An arginine on one of the target's helices meets both chains of the starting antibody, lying against two side chains and hydrogen bonding to the backbone. It belongs to an OmpA-like domain-containing protein from Rhodospirillales, and the binder is an antibody Fv.

The target, possibly one domain of the protein: MRVPFEPNQSALPTASTAGLDALIARLRKDDSLRVQLLAYADGDEDNANKARRLSLSRALAVRAYLIDKQIQSTRMDVRALGNRTKESPKDRVDVVLVSR

The starting design: VH: QVQLVQSGSEVKKPGASVKVSCKASGYAFSEFAMSWVRQAPGQGLEWMGWISPLIREIKYGNNLQGRVTVTTDTSTATAYMEVRSLTSDDTAVYYCARDADLHSLENIAVWGQGTLVTVSS VL: DVVMTQSPLSLPVTLGQPASISCRSSQSLVDSDGNTFLNWFQQRPGQSPRRLIYKASNRDSGVPDRFSGSGSGTTFTLKISRVEAEDVGIYYCMQYYDSPVTFGQGTKVEIK

Residues are numbered sequentially along each chain. That arginine is target Arg53, in a largely positive site spanning helix and strand. All structures and outcomes here are computed predictions, and real binding may differ. Each variant is made from, and compared with, the best design so far, called the incumbent.

Q: Light-chain Ser99, in CDR-L3, grazes target Asn49. Would Ser99 to Thr disrupt binding?

A: Yes, severely, in the prediction. No reliable pose emerges, and so faint a contact does not explain why one added methyl costs so much.

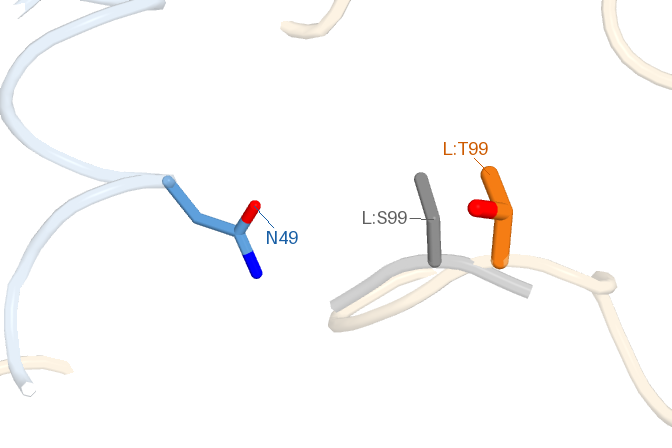
Light-chain Ser99 to Thr beside target Asn49, with the old side chain gray, the new one orange and target residues blue. Only one of the repeated predictions is pictured each time, with dashes for its possible hydrogen bonds; the text follows the consensus of the predictions, so the two can differ.

Q: Does light-chain Ser99 to Tyr, at the same spot near target Asn49, make a better or a worse binder?

A: A far worse one is predicted, again without a dependable pose. Threonine and tyrosine both keep a hydroxyl but add bulk, so room may be limited.

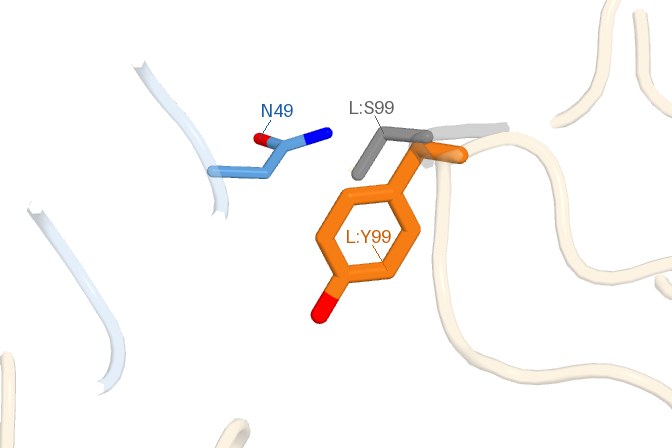
Light-chain Ser99 to Tyr beside target Asn49.

Q: Heavy-chain Leu105, in CDR-H3, rests against target Arg52, Arg53 and Leu56, with a backbone hydrogen bond to Arg53. How does Leu105 to Asp compare with the incumbent?

A: It is expected to fall far short, and its placement is uncertain. Aspartate might seem suited to arginines, but this position probably needs a nonpolar group against their stems and target Leu56.

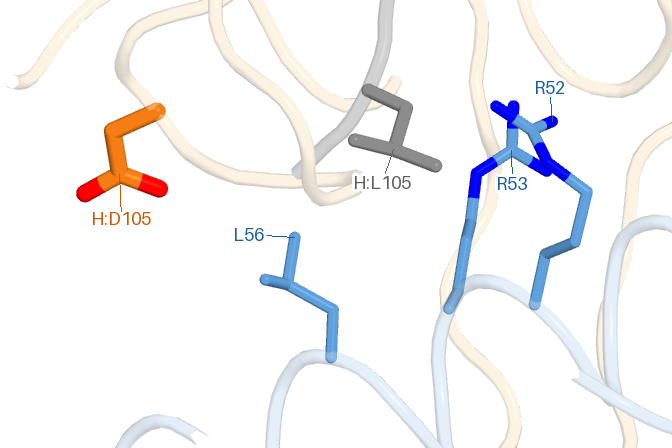
Heavy-chain Leu105 to Asp, laid onto the earlier pose, with target Arg52, Arg53 and Leu56.

Q: Light-chain Asp33, in CDR-L1, brushes target Asn8 and Lys50. What might Asp33 to Ile do to binding strength?

A: Weaken it greatly, by prediction, with no credible complex. Losing a negative charge near the lysine may be the cause.

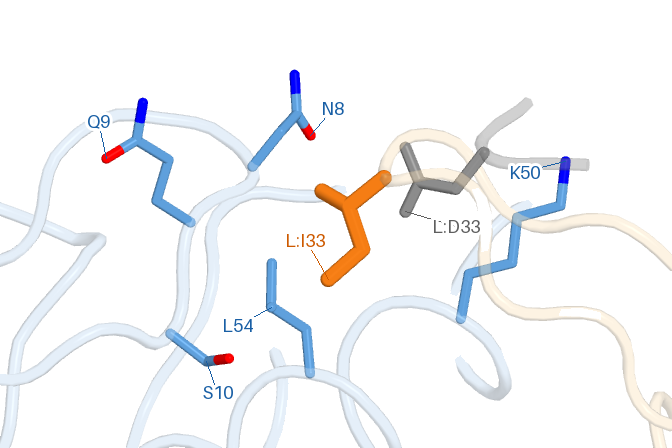
Light-chain Asp33 to Ile with target Asn8, Gln9, Ser10, Lys50 and Leu54.

Q: The backbone of light-chain Tyr97, in CDR-L3, hydrogen bonds to target Asn49 and Arg53. Would Tyr97 to Trp disturb binding?

A: Yes, the modelled loss is large and the pose unresolved. Tryptophan has the same backbone atoms, but its larger ring system may shift the loop that presents them.

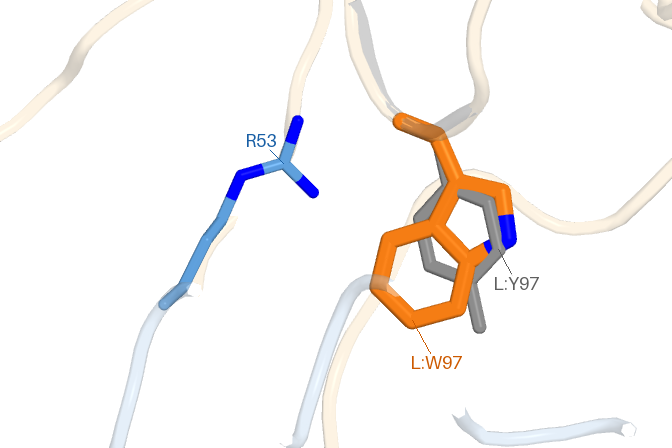
Light-chain Tyr97 to Trp, laid onto the earlier pose, with target Arg53.

Q: In CDR-H2, heavy-chain Ile55 lies against target Val78 and Ala80, while heavy-chain Arg56 forms a salt bridge with target Asp77 near the like-charged Arg79. Is the binder better or worse with Ile55 to Ser plus Arg56 to Glu?

A: Much worse, as computed, with no trustworthy pose. Serine gives up nonpolar bulk and glutamate could repel target Asp77; either might be responsible.

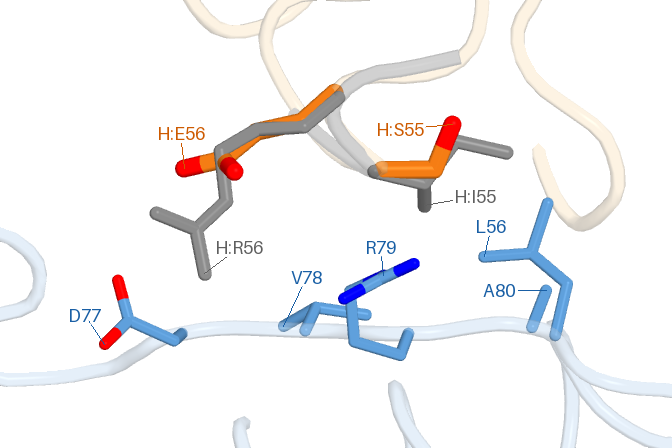
Heavy-chain Ile55 to Ser and Arg56 to Glu, laid onto the earlier pose, with target Leu56, Asp77, Val78, Arg79 and Ala80.

Q: Heavy-chain Ile55 covers target Val78 and Ala80, and heavy-chain Leu102, in CDR-H3, leans on target Leu60. How does Ile55 to Asp with Leu102 to Trp measure up?

A: It is predicted to trail the incumbent badly and cannot be placed reliably. A charge on a nonpolar patch and an oversized ring are both plausible causes.

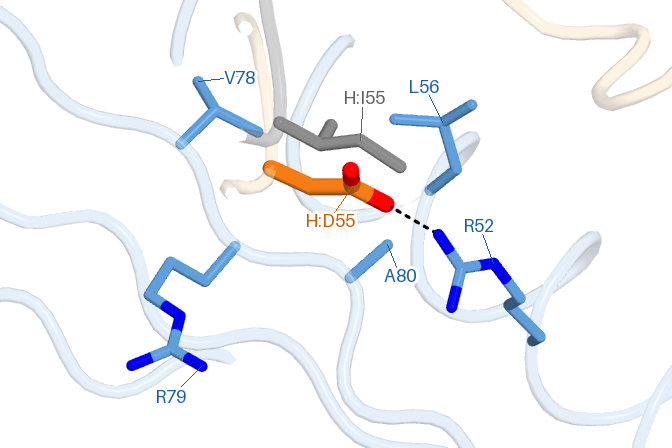
Heavy-chain Ile55 to Asp with target Arg52, Leu56, Val78, Arg79 and Ala80.

Q: What should we expect from heavy-chain Ile55 to Pro, at that same strand patch, with heavy-chain Glu57 to Tyr, where the glutamate pairs with target Arg52?

A: Much weaker predicted binding, and no settled pose. Proline may distort CDR-H2, and tyrosine cannot form the salt bridge. Their effects cannot be separated.

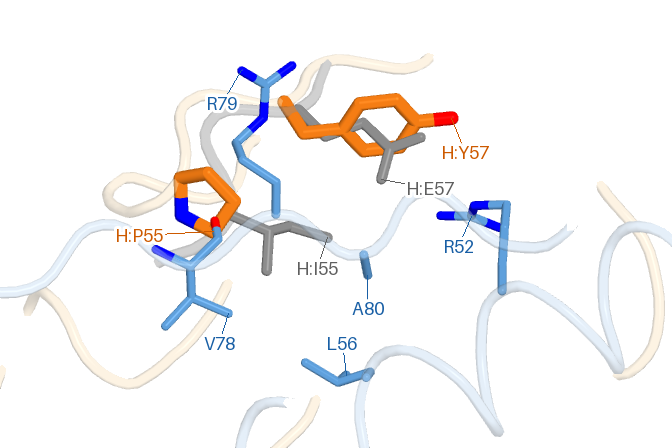
Heavy-chain Ile55 to Pro and Glu57 to Tyr, laid onto the earlier pose, with target Arg52, Leu56, Val78, Arg79 and Ala80.

Q: Heavy-chain Leu54, in CDR-H2, skims target Leu60 and Val78, as light-chain Ser99 does Asn49. Would Leu54 to Val with Ser99 to Asp disrupt binding?

A: Yes, a steep drop is predicted. The valine skims only target Val78, and the aspartate lightly meets target Asn49 and Arg52. Such small contact changes leave the result unexplained.

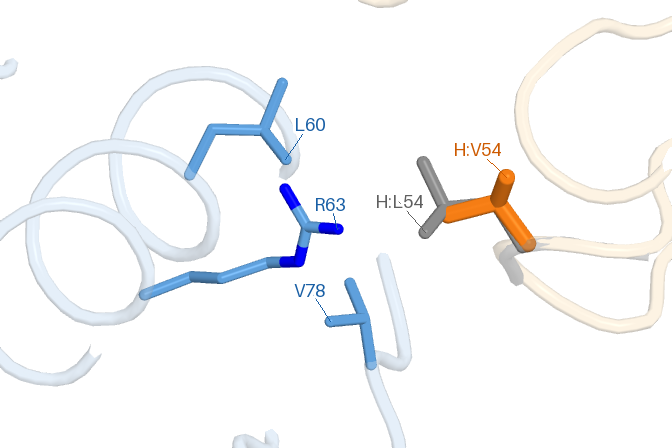
Heavy-chain Leu54 to Val with target Leu60, Arg63 and Val78.

Q: Does light-chain Asp33 to Tyr, at the edge of target Asn8 and Lys50, help or hurt?

A: It is expected to hurt greatly, leaving the pose in doubt. Like isoleucine, tyrosine is larger and uncharged, which suggests that a small acidic residue suits this spot.

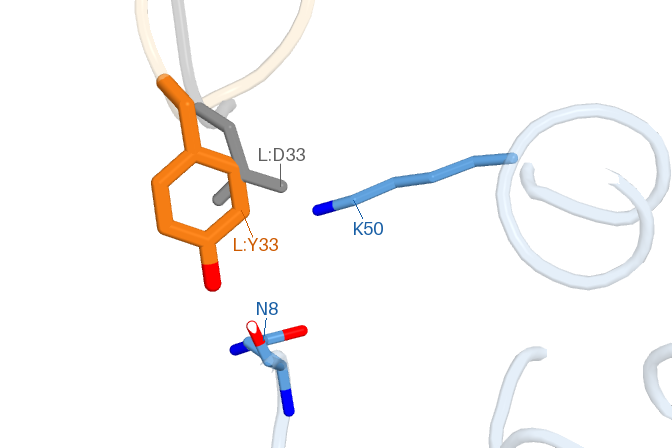
Light-chain Asp33 to Tyr, laid onto the earlier pose, with target Asn8 and Lys50.

Q: Light-chain Phe37, in CDR-L1, sits against target Arg53. How does Phe37 to Leu fare against the incumbent?

A: Far worse in the prediction, with no convincing pose. An aromatic face can attract arginine's positive charge, which leucine probably cannot replace.

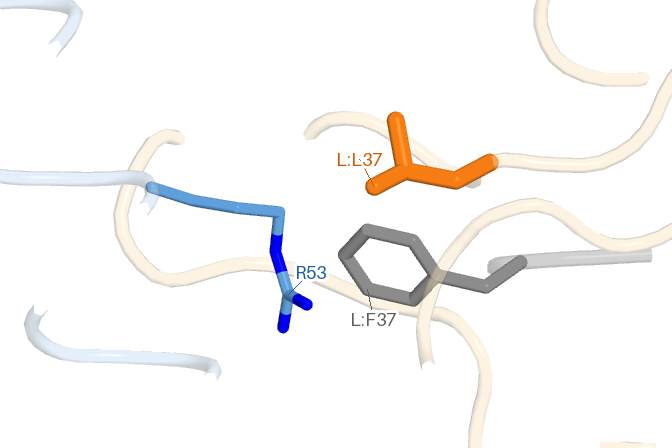
Light-chain Phe37 to Leu beside target Arg53.

Q: Heavy-chain Ala33, in CDR-H1, has no consistent contact with the target. What, if anything, would Ala33 to Gly do to binding?

A: It is predicted to strengthen it, and this variant becomes the incumbent. Glycine makes no consistent contact either, while target Arg53 loses its packing with heavy-chain Leu105 and its hydrogen bond to the light-chain Tyr96 backbone. The contacts do not explain the gain; perhaps the loops settle differently.

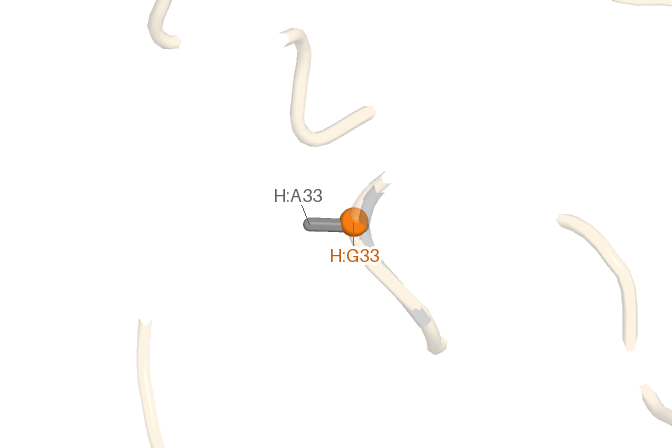
Heavy-chain Ala33 to Gly, with no target residue close enough to draw.

Q: In CDR-H3, heavy-chain Leu102 presses on target Leu60 and heavy-chain Ser104 grazes target Leu56. Would Leu102 to Phe with Ser104 to Leu disrupt binding?

A: Yes, heavily, as modelled. The phenylalanine still meets target Leu60, but the new leucine finds no steady partner and heavy-chain His103 loses its contact with Leu60. The combined bulk may displace the loop.

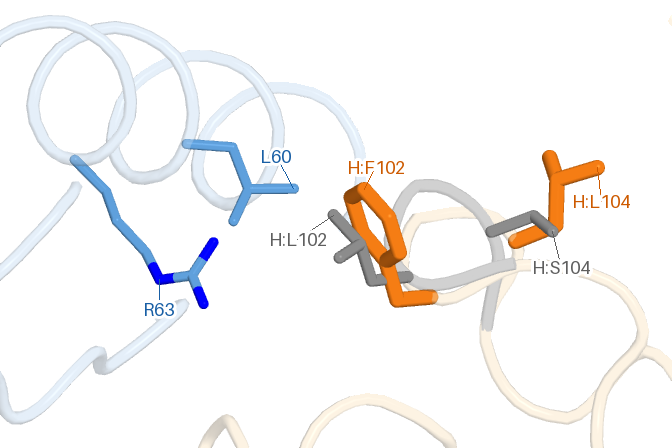
Heavy-chain Leu102 to Phe and Ser104 to Leu with target Leu60 and Arg63.

Q: Heavy-chain Lys59, in CDR-H2, is near the like-charged target Arg52, and heavy-chain Leu105 now rests on target Arg52 and Leu56. Do Lys59 to Glu and Leu105 to Asp make a better or a worse binder?

A: A much worse one is predicted, with no reliable placement. Leu105 to Asp was already damaging alone, so this says little about the glutamate.

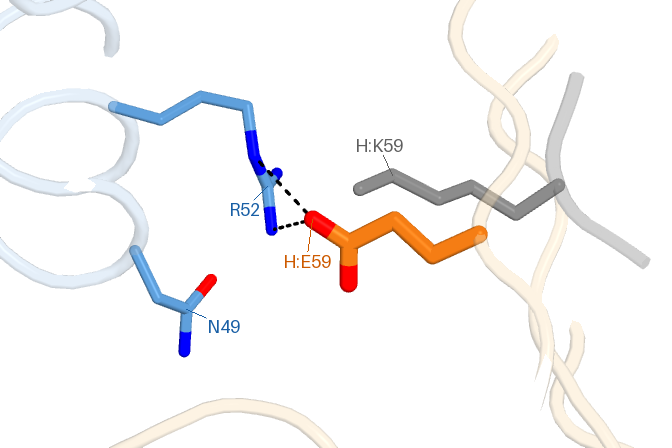
Heavy-chain Lys59 to Glu with target Asn49 and Arg52.

Q: Heavy-chain Arg56 pairs with target Asp77, lies against target Arg79, and has the same charge as that residue and nearby target Arg34. Heavy-chain Lys59 remains near target Arg52. How does Arg56 to Ser with Lys59 to Arg compare?

A: It is predicted to outperform the incumbent, and replaces it. The serine hydrogen bonds to target Arg79, and the new arginine packs against target Arg52 despite their shared charge. Reduced repulsion may outweigh the lost salt bridge, and arginines can stack, but neither substitution can be credited alone.

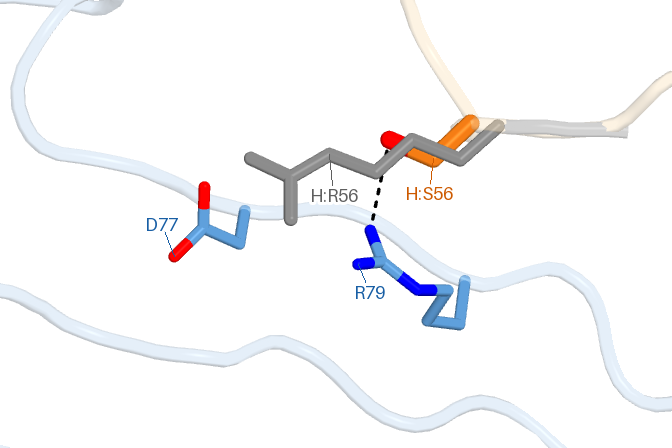
Heavy-chain Arg56 to Ser with target Asp77 and Arg79.

Q: Neither heavy-chain Asp101, in CDR-H3, nor light-chain Val30, in CDR-L1, steadily touches the target. What would Asp101 to Ser with Val30 to Leu do to binding?

A: Weaken it sharply, by prediction, leaving no dependable pose. Contacts offer no explanation, though either residue might support its loop's shape.

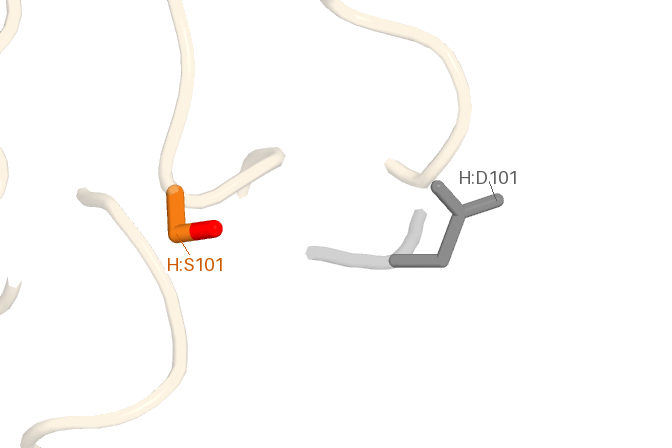
Heavy-chain Asp101 to Ser, laid onto the earlier pose, with no target residue close enough to draw.

The best design overall carries heavy-chain Ala33 to Gly, Arg56 to Ser and Lys59 to Arg, with the light chain unchanged. It is predicted to bind far better than the start, with a confidently modelled interface.

The final design: VH: QVQLVQSGSEVKKPGASVKVSCKASGYAFSEFGMSWVRQAPGQGLEWMGWISPLISEIRYGNNLQGRVTVTTDTSTATAYMEVRSLTSDDTAVYYCARDADLHSLENIAVWGQGTLVTVSS VL: DVVMTQSPLSLPVTLGQPASISCRSSQSLVDSDGNTFLNWFQQRPGQSPRRLIYKASNRDSGVPDRFSGSGSGTTFTLKISRVEAEDVGIYYCMQYYDSPVTFGQGTKVEIK

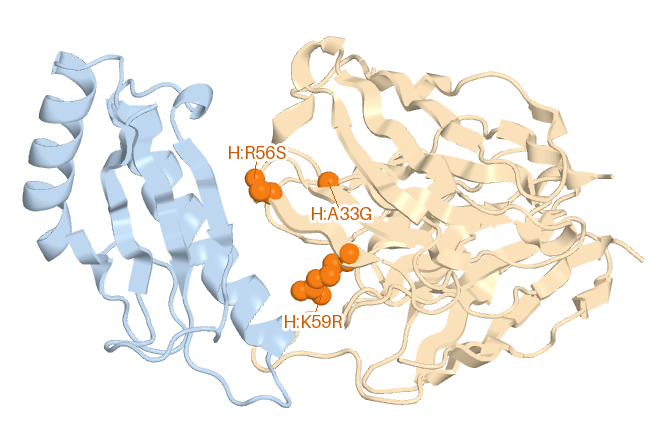
The final complex, with the target pale blue, the binder pale orange and side chains that differ from the start as orange spheres.

For this target, the predictions favor nonpolar side chains of moderate size on its nonpolar patches: heavy-chain Ile55 on target Val78 and Ala80, heavy-chain Leu105 on target Leu56 and Arg52, and heavy-chain Leu102, helped by His103, on target Leu60. Acids meet the arginines, with heavy-chain Glu31 at target Arg63 and heavy-chain Glu57 and Glu106 at target Arg52. In the light chain, aromatic Phe37 and the Tyr97 backbone hold target Arg53, while Ser32 hydrogen bonds to target Lys50.

The predictions also favor glycine at heavy-chain position 33 and, as a pair, serine at 56 and arginine at 59. They argue against an acid at heavy-chain 105 despite the positive surroundings, enlarging heavy-chain 102 and 104 together, losing the ring at light-chain 37, and adding bulk at light-chain 33, 97 or 99.